Interviewer: A lone tryptophan sits on the helical face of our target, a DUF3077 domain-containing protein from Pseudomonas.

The target sequence is: MTDLETTIIEQARHELQNLRRALLMPVGDDRIATLASSFWMLSGLTMLASLENSGLSKKAAEELHTLDREAGQAIAAAGLLGAIRKA

The starting minibinder, 91 residues long, is: SKKKKKIIEKAIKYNVKLVDEVYEEAKKKGSEKAAKRLKALKKWIKIFLKRFLKLVEKSDLNLKIVKEFVKRFKYLIKIILEEIKKEIKKQ

This is the structural model for those sequences.
């Protein structure tokens, strides 16, 4: 894996970790805003991987898609998927 | 809302300008691989931040959240550009 791919995947892992920590925050708007921000950022990195000439391999794109799916599953398990889409 | 829109539009211009500056370095060094990656990055910045703008227009996101998201996005672009600059210099 290239240094660029490693950097992007590490950022995506950071966003997923941030999202998981935010799920432990008190119920309220701050939790929703933090969850949404991390989810959107991770979603954006996955979209970057889908662009022609991004410099991200198919393997790197698959890893990003896996992280994105894990984020969605965590939000859904908390019953917050609708709230995140509204925010 | 007009203030939030202006912040996002300025973020698009700012980040695109940074990418263009590194793109000129790639062209001068003859780094075709980096140049292609920078074109893709510029396209992504425009698409992603325009999608974020539409989300902000449909929602009640407060100004502080928009400012913080833009700040985090600028940091992300900075670290991506630093990696691409390293590849340009290694050629």
């Amino acid at each position: 894996m290239t240094d660029l791919e490693t950097t992007i995947i590490e950022q995506a892992r950071h966003e997923l970790q941030n999202l998981r920590r935010a799920l432990l925050m008190p119920v309220g708007d701050d939790r929703i805003a933090t969850l949404a921000s991390s989810f959107w950022m991770l979603s954006g990195l996955t979209m970057l991987a889908s662009l022609e000439n991004s410099g991200l391999s198919k393997k790197a794109a698959e890893e990003l898609h896996t992280l994105d799916r894990e984020a969605g599953q965590a939000i859904a398990a908390a019953g917050l998927l609708g709230a995140i889409r509204k925010a | 809302s007009k203030k939030k829109k202006k912040i996002i539009e300025k973020a698009i211009k700012y980040n695109v300008k940074l990418v263009d500056e590194v793109y000129e370095e790639a062209k001068k060094k003859g780094s075709e691989k980096a140049a292609k990656r920078l074109k893709a990055l510029k396209k992504w910045i425009k698409i992603f931040l325009k999608r974020f703008l539409k989300l902000v227009e449909k929602s009640d996101l407060n100004l502080k959240i928009v400012k913080e998201f833009v700040k985090r996005f600028k940091y992300l672009i900075k670290i991506i550009l630093e990696e691409i600059k390293k590849e340009i210099k290694k050629q």

What kind of evidence do we have?

Designer: All structures and binding outcomes here are computed predictions, with no assay behind them. Each mutant carries replacements in the binder and is compared with the reference, the best design so far.

Interviewer: Binder Leu55, in helix 2, rests against that tryptophan, Trp40, and the target's Ala87. Where is Leu55His predicted to stand?

Designer: Far ahead of the starting design, so it becomes the reference. Histidine keeps both contacts and adds a hydrogen bond to the Ala87 backbone, while binder Arg51 also reaches Trp40. A ring that can both pack and hydrogen-bond probably suits this spot at the target's chain end.

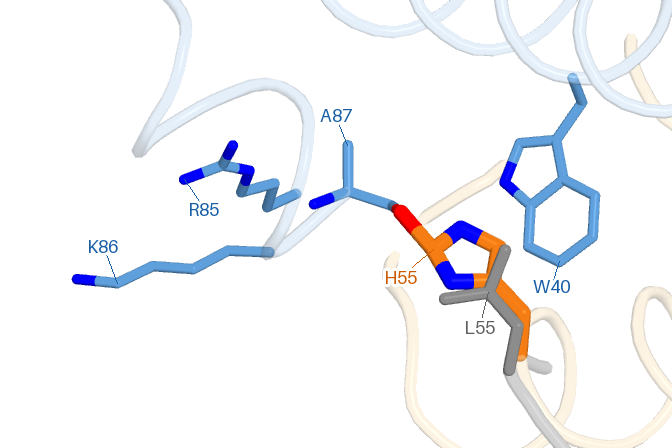
Leu55His beside target Trp40 and Ala87, with the old side chain gray, the new one orange and target residues blue. Throughout, dashed lines are the polar contacts of just the one model drawn; a bond that most other predictions lack is treated as absent in the text.

Interviewer: Binder Trp44 hydrogen-bonds to the backbone of target Gly44 and covers Leu45, Met47, Leu48 and Leu51. Binder Arg72 forms a salt bridge with target Glu15 and a hydrogen bond with Ser37. What happens with Trp44Phe plus Arg72Lys?

Designer: Predicted binding is roughly unchanged, and the reference stays. Phenylalanine gives up the hydrogen bond, Leu45 and Leu51 but covers the rest, which may be enough. Lysine keeps both polar links.

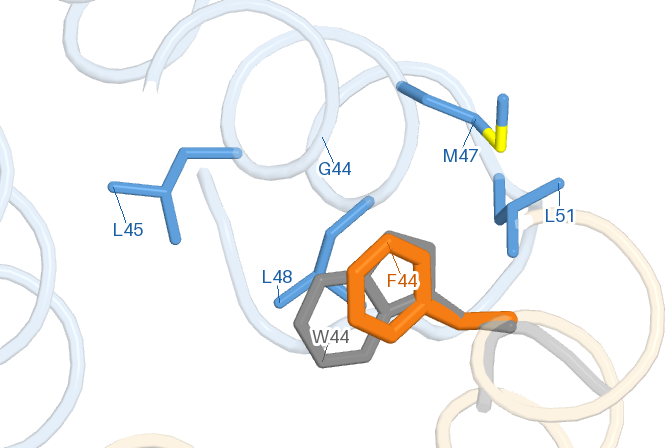
Trp44Phe among target Gly44, Leu45, Met47, Leu48 and Leu51.

Interviewer: Should I expect Arg72Lys alone, at that same Glu15 and Ser37 contact, to leave binding intact or change it?

Designer: Leave it intact, by the prediction, so it isn't adopted. Lysine preserves the salt bridge and hydrogen bond and leans on target Met41. Either positive side chain seems to serve.

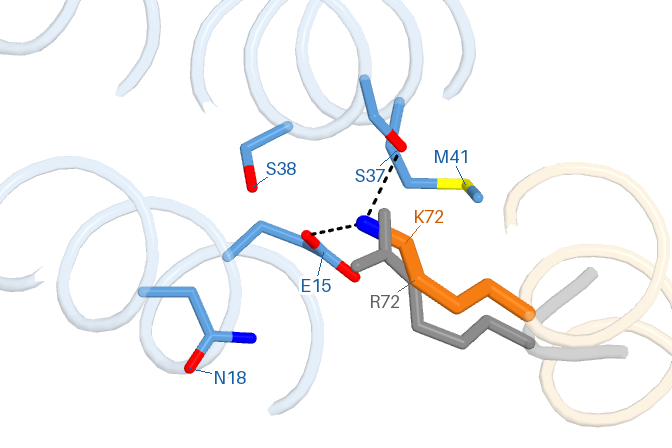
Arg72Lys near target Glu15, Ser37 and Met41.

Interviewer: Binder Phe48, in helix 2, lies over target Trp40, Gly44 and Met47. Where does Phe48Tyr stand?

Designer: Behind the reference in predicted binding. Tyrosine retains those contacts and even hydrogen-bonds to the Trp40 backbone, so the contacts don't explain the loss. Perhaps burying a hydroxyl in this greasy patch costs more than the bond repays.

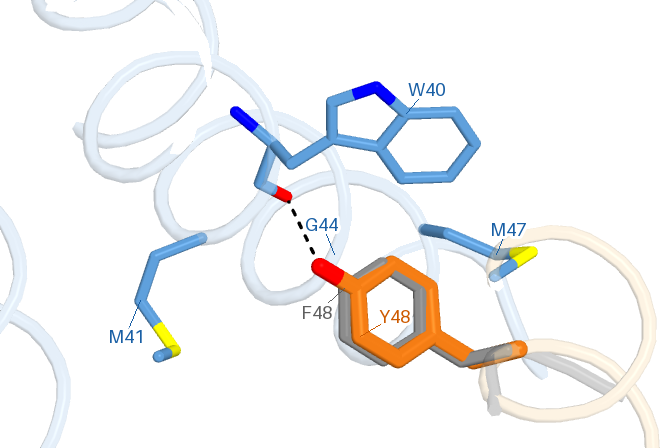
Phe48Tyr beside target Trp40, Gly44 and Met47.

Interviewer: Binder Arg51 touches target Trp40 and Met47, and Leu61, in the binder's loop, touches target Ala33. What happens with Arg51Lys plus Leu61Thr?

Designer: Predicted binding improves, and both replacements enter the reference. Lysine keeps only Trp40, threonine meets Ala87 instead of Ala33, and binder Lys64 gains a salt bridge with target Asp30. A smaller loop residue may let that end settle better, but neither replacement can take the credit alone.

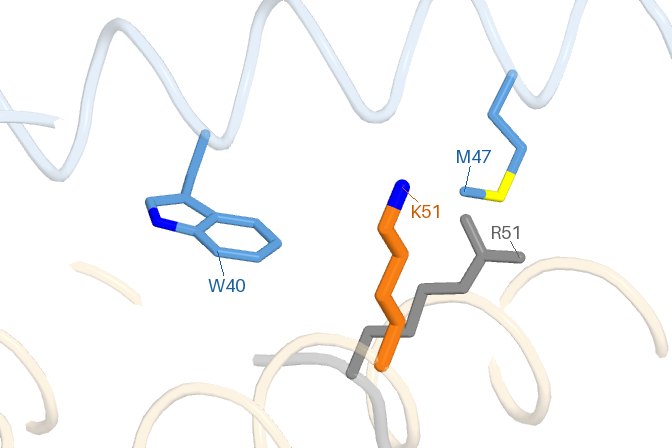
Arg51Lys near target Trp40 and Met47.

Interviewer: Binder Ala40 touches target Asn53, and Arg72 now engages target Glu15, Ser37 and Ser38. Should I expect Ala40Val with Arg72Leu to change binding?

Designer: The prediction leaves it intact, and the reference holds. Valine extends to target Leu51 and Ser54. Leucine abandons the salt bridge and the Ser38 hydrogen bond but sits against Ser37 and Met41. Extra packing may offset the lost polar links.

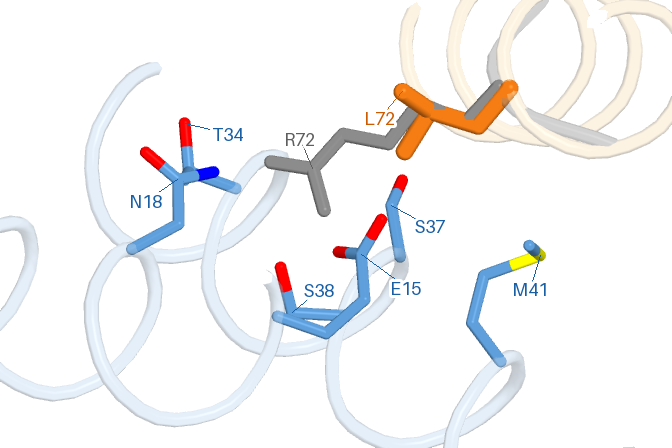
Arg72Leu near target Glu15, Ser37, Ser38 and Met41.

Interviewer: Binder Arg37, in helix 2, touches target Leu4 and Gly55, while Thr61 meets target Ala87. Where does Arg37Asp with Thr61Ile stand?

Designer: Far behind the reference, as modelled. Aspartate keeps Leu4 but loses Gly55, and isoleucine still meets Ala87. Those small shifts hardly explain it. A negative charge may be unwelcome near the target's acidic Asp3 and Glu52, or the loop may dislike isoleucine.

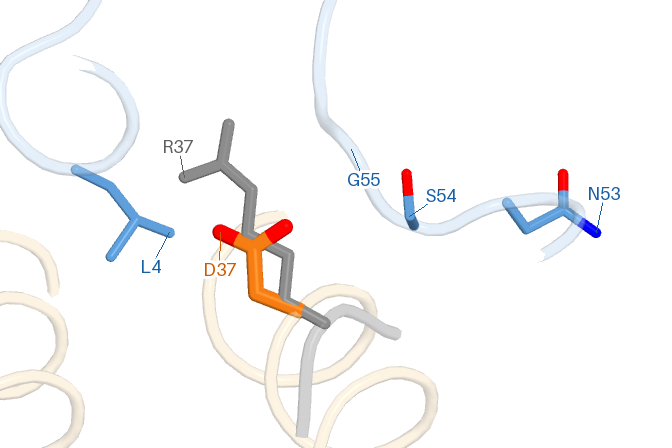
Arg37Asp near target Leu4 and Gly55.

Interviewer: Take Arg37 again, by target Leu4 and Gly55, along with binder Ile47, which only grazes target Met47. What happens with Arg37His plus Ile47Val?

Designer: Nothing really; predicted binding is about the same. Histidine leaves Leu4, lies against Ser54 and Gly55, and hydrogen-bonds to the target's Asn53 backbone, apparently an even trade. Valine stays on the fringe.

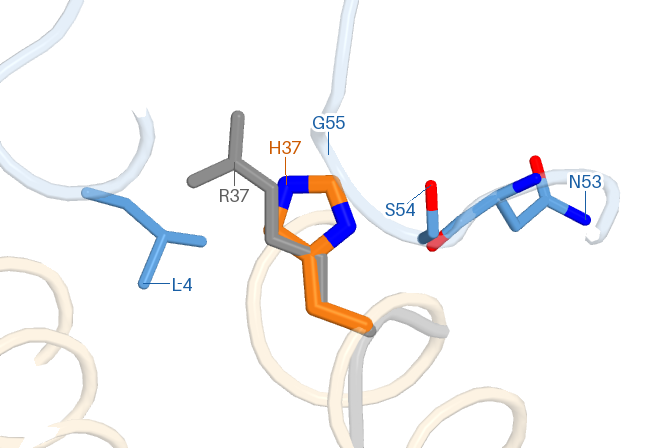
Arg37His beside target Asn53, Ser54 and Gly55.

Interviewer: Binder Ile84, in helix 3, shares target Leu4 with Arg37. Should I expect Arg37Lys with Ile84Val to change binding?

Designer: Expect it to stay intact. Lysine keeps only Gly55, and the shorter valine scarcely reaches Leu4, so these two contacts with Leu4 look dispensable.

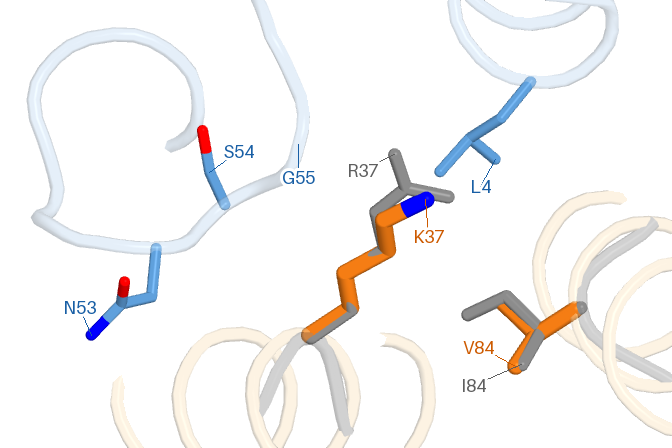
Arg37Lys and Ile84Val around target Leu4 and Gly55.

Interviewer: Binder Glu68, in helix 3, just brushes target Ala33, Thr34 and Ser37. Where does Glu68Gln stand?

Designer: Level with the reference in the prediction, so it isn't kept. The neutral amide settles against Ser37, which seems too little to matter by itself.

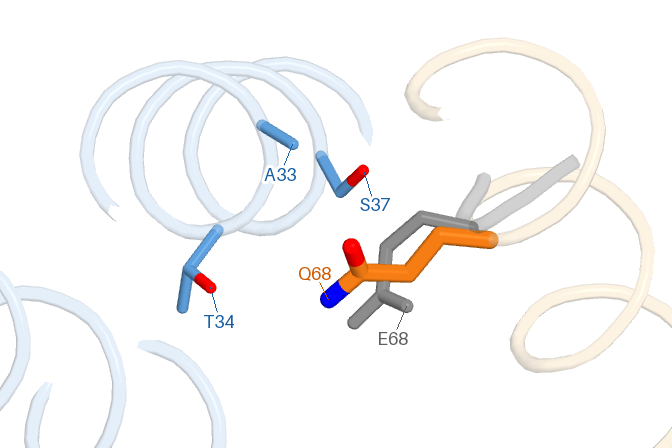
Glu68Gln near target Ala33, Thr34 and Ser37.

Interviewer: Binder Ile65 nestles among target Ala33, Ala36 and Ala87, and Ile47 is still at the edge of target Met47. What happens with Ile47Leu plus Ile65Val?

Designer: Computed binding is roughly unchanged, and the reference stays. Leucine makes firmer contact with Met47, while valine retains only Ala33. The gain and loss may cancel, or both may be minor.

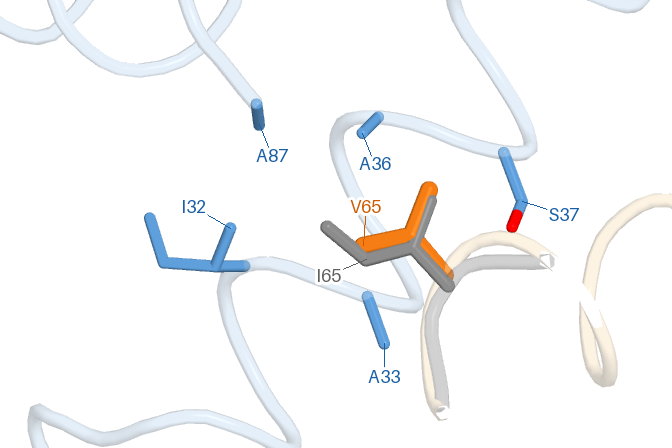
Ile65Val near target Ala33, Ala36 and Ala87.

Interviewer: Glu68 skims the target around Ser37, and Arg72 engages Glu15, Ser37 and Ser38. Should I expect Glu68Gln and Arg72Lys together to change binding?

Designer: Yes, for the better in the prediction, and this mutant becomes the reference. Glutamine rests on Ala33 and hydrogen-bonds to Ser37. Lysine keeps arginine's partners and adds Met41, and binder Tyr75 reaches target Gln11. These neighbours, one helical turn apart, may fit best as a pair. Each was neutral alone, although lysine was assessed in an earlier reference.

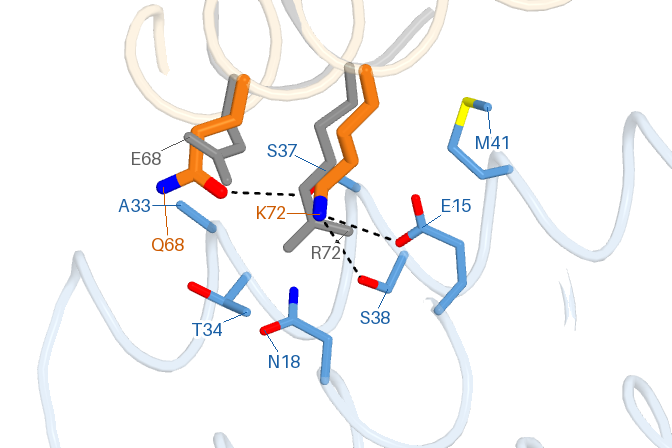
Glu68Gln and Arg72Lys along target Glu15, Ala33, Ser37, Ser38 and Met41.

Interviewer: Binder Lys51 touches target Trp40, and Ile79, in helix 3, lies against target Thr7 and Gln11. Where does Lys51Arg with Ile79Trp stand?

Designer: Far behind the reference in predicted binding. Arginine shifts to Met47, tryptophan keeps only Thr7, and binder Ser59 and Gln68 lose their hydrogen bonds to target Lys86 and Ser37. I suspect the bulky ring displaces the helix, since earlier references accommodated Arg51, but the two effects aren't separated.

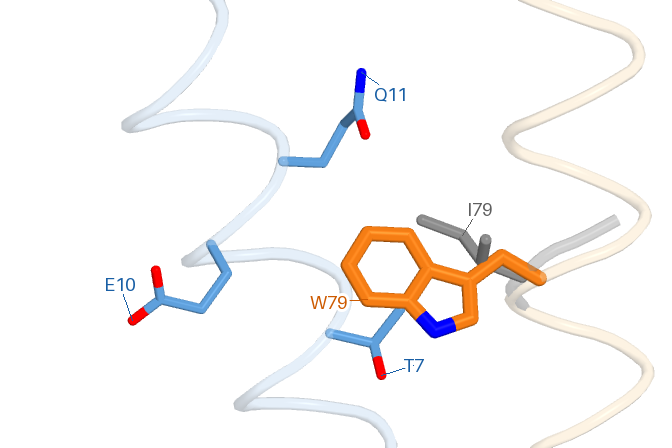
Ile79Trp near target Thr7 and Gln11.

Interviewer: Arg37 still sits by target Leu4 and Gly55. What happens with Arg37Ile?

Designer: Predicted binding hardly moves, so arginine stays. Isoleucine keeps both contacts and adds Ser54. This position appears not to need a positive charge.

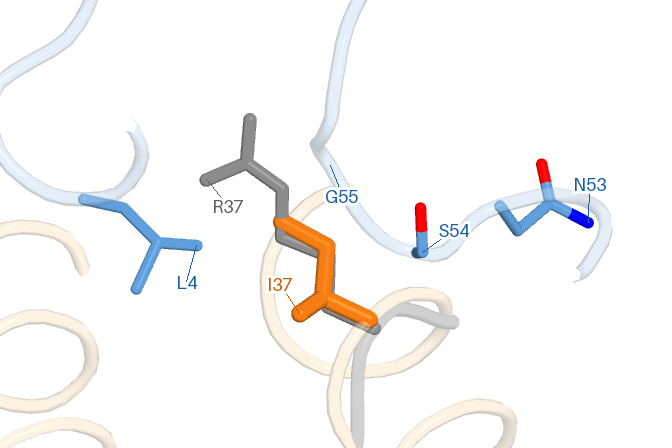
Arg37Ile beside target Leu4, Ser54 and Gly55.

Interviewer: Binder Trp44 covers target Gly44, Met47, Leu48 and Leu51, and Phe48 covers target Trp40, Gly44 and Met47. Should I expect Trp44Phe with Phe48Ala to change binding?

Designer: It is predicted to stay intact, and the reference is retained. Phenylalanine loses Leu51 and the backbone hydrogen bond, and alanine only skims Met47. Binder Ile47, Phe69 and Ile80 gain contacts, which might compensate. Position 48 seems to tolerate a lost ring better than an added hydroxyl.

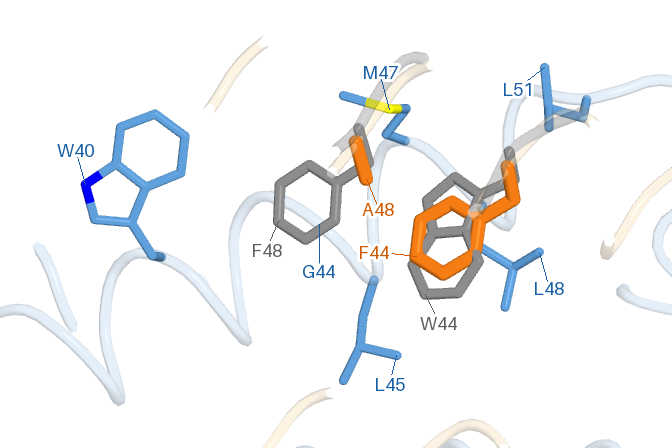
Trp44Phe and Phe48Ala over target Trp40, Gly44, Met47, Leu48 and Leu51.

Interviewer: Binder Ile65 sits among target Ala33, Ala36 and Ala87, and binder Phe69 presses on target Trp40 and Met41. Where does Ile65Glu with Phe69Ala stand?

Designer: Far behind the reference, as predicted binding goes. Glutamate keeps only Ala33, alanine makes no lasting contact, and binder Lys64 loses its salt bridge with target Asp30. Putting a charge among alanines and removing the ring from Trp40 could each hurt.

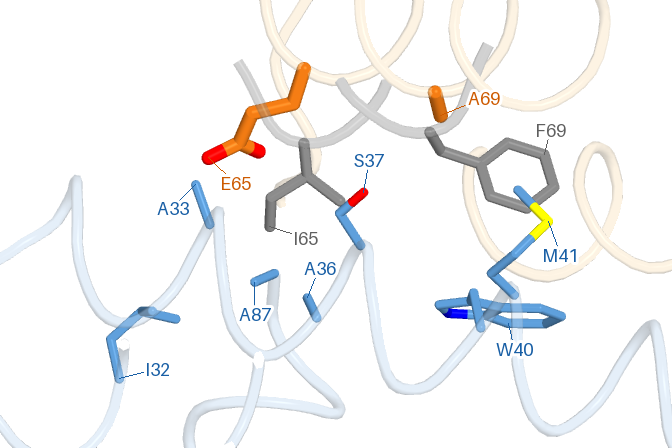
Ile65Glu and Phe69Ala near target Ala33, Ala36, Trp40, Met41 and Ala87.

Interviewer: Which design comes out best overall?

Designer: The one carrying Arg51Lys, Leu55His, Leu61Thr, Glu68Gln and Arg72Lys. It is predicted to bind far better than the start, with a confidently modelled interface.

Its sequence is: SKKKKKIIEKAIKYNVKLVDEVYEEAKKKGSEKAAKRLKALKKWIKIFLKKFLKHVEKSDTNLKIVKQFVKKFKYLIKIILEEIKKEIKKQ

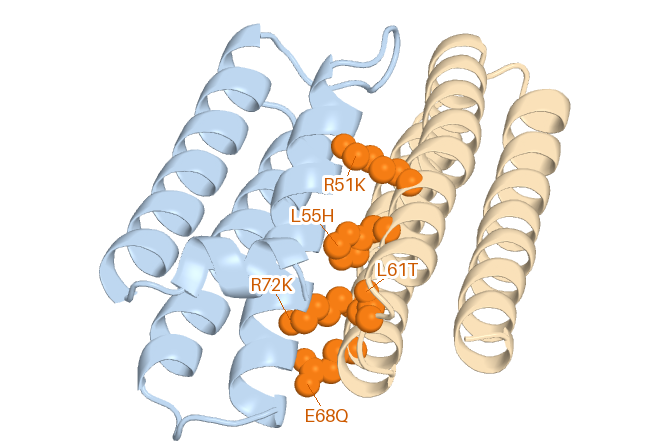
The final complex, with the target pale blue, the binder pale orange and side chains that differ from the start as orange spheres.

Interviewer: So what does this target want from a binder?

Designer: The predictions favor enclosing target Trp40, with binder Phe52 and Phe69 against it and His55 also hydrogen-bonding to the Ala87 backbone. They favor an aromatic at binder position 44, where tryptophan or phenylalanine serves, and aliphatic side chains at 65, 76, 79 and 80. Lys51 with Thr61 helps as a pair, as does Gln68 with Lys72 around target Ser37 and Glu15. Binder position 37 accepts positive or neutral residues, and 47 and 84 tolerate conservative swaps.

They disfavor tyrosine at 48. Aspartate at 37, isoleucine at 61, tryptophan at 79, glutamate at 65 and alanine at 69 are also best avoided, though each appears only in a double mutant, so its share of the predicted loss is uncertain.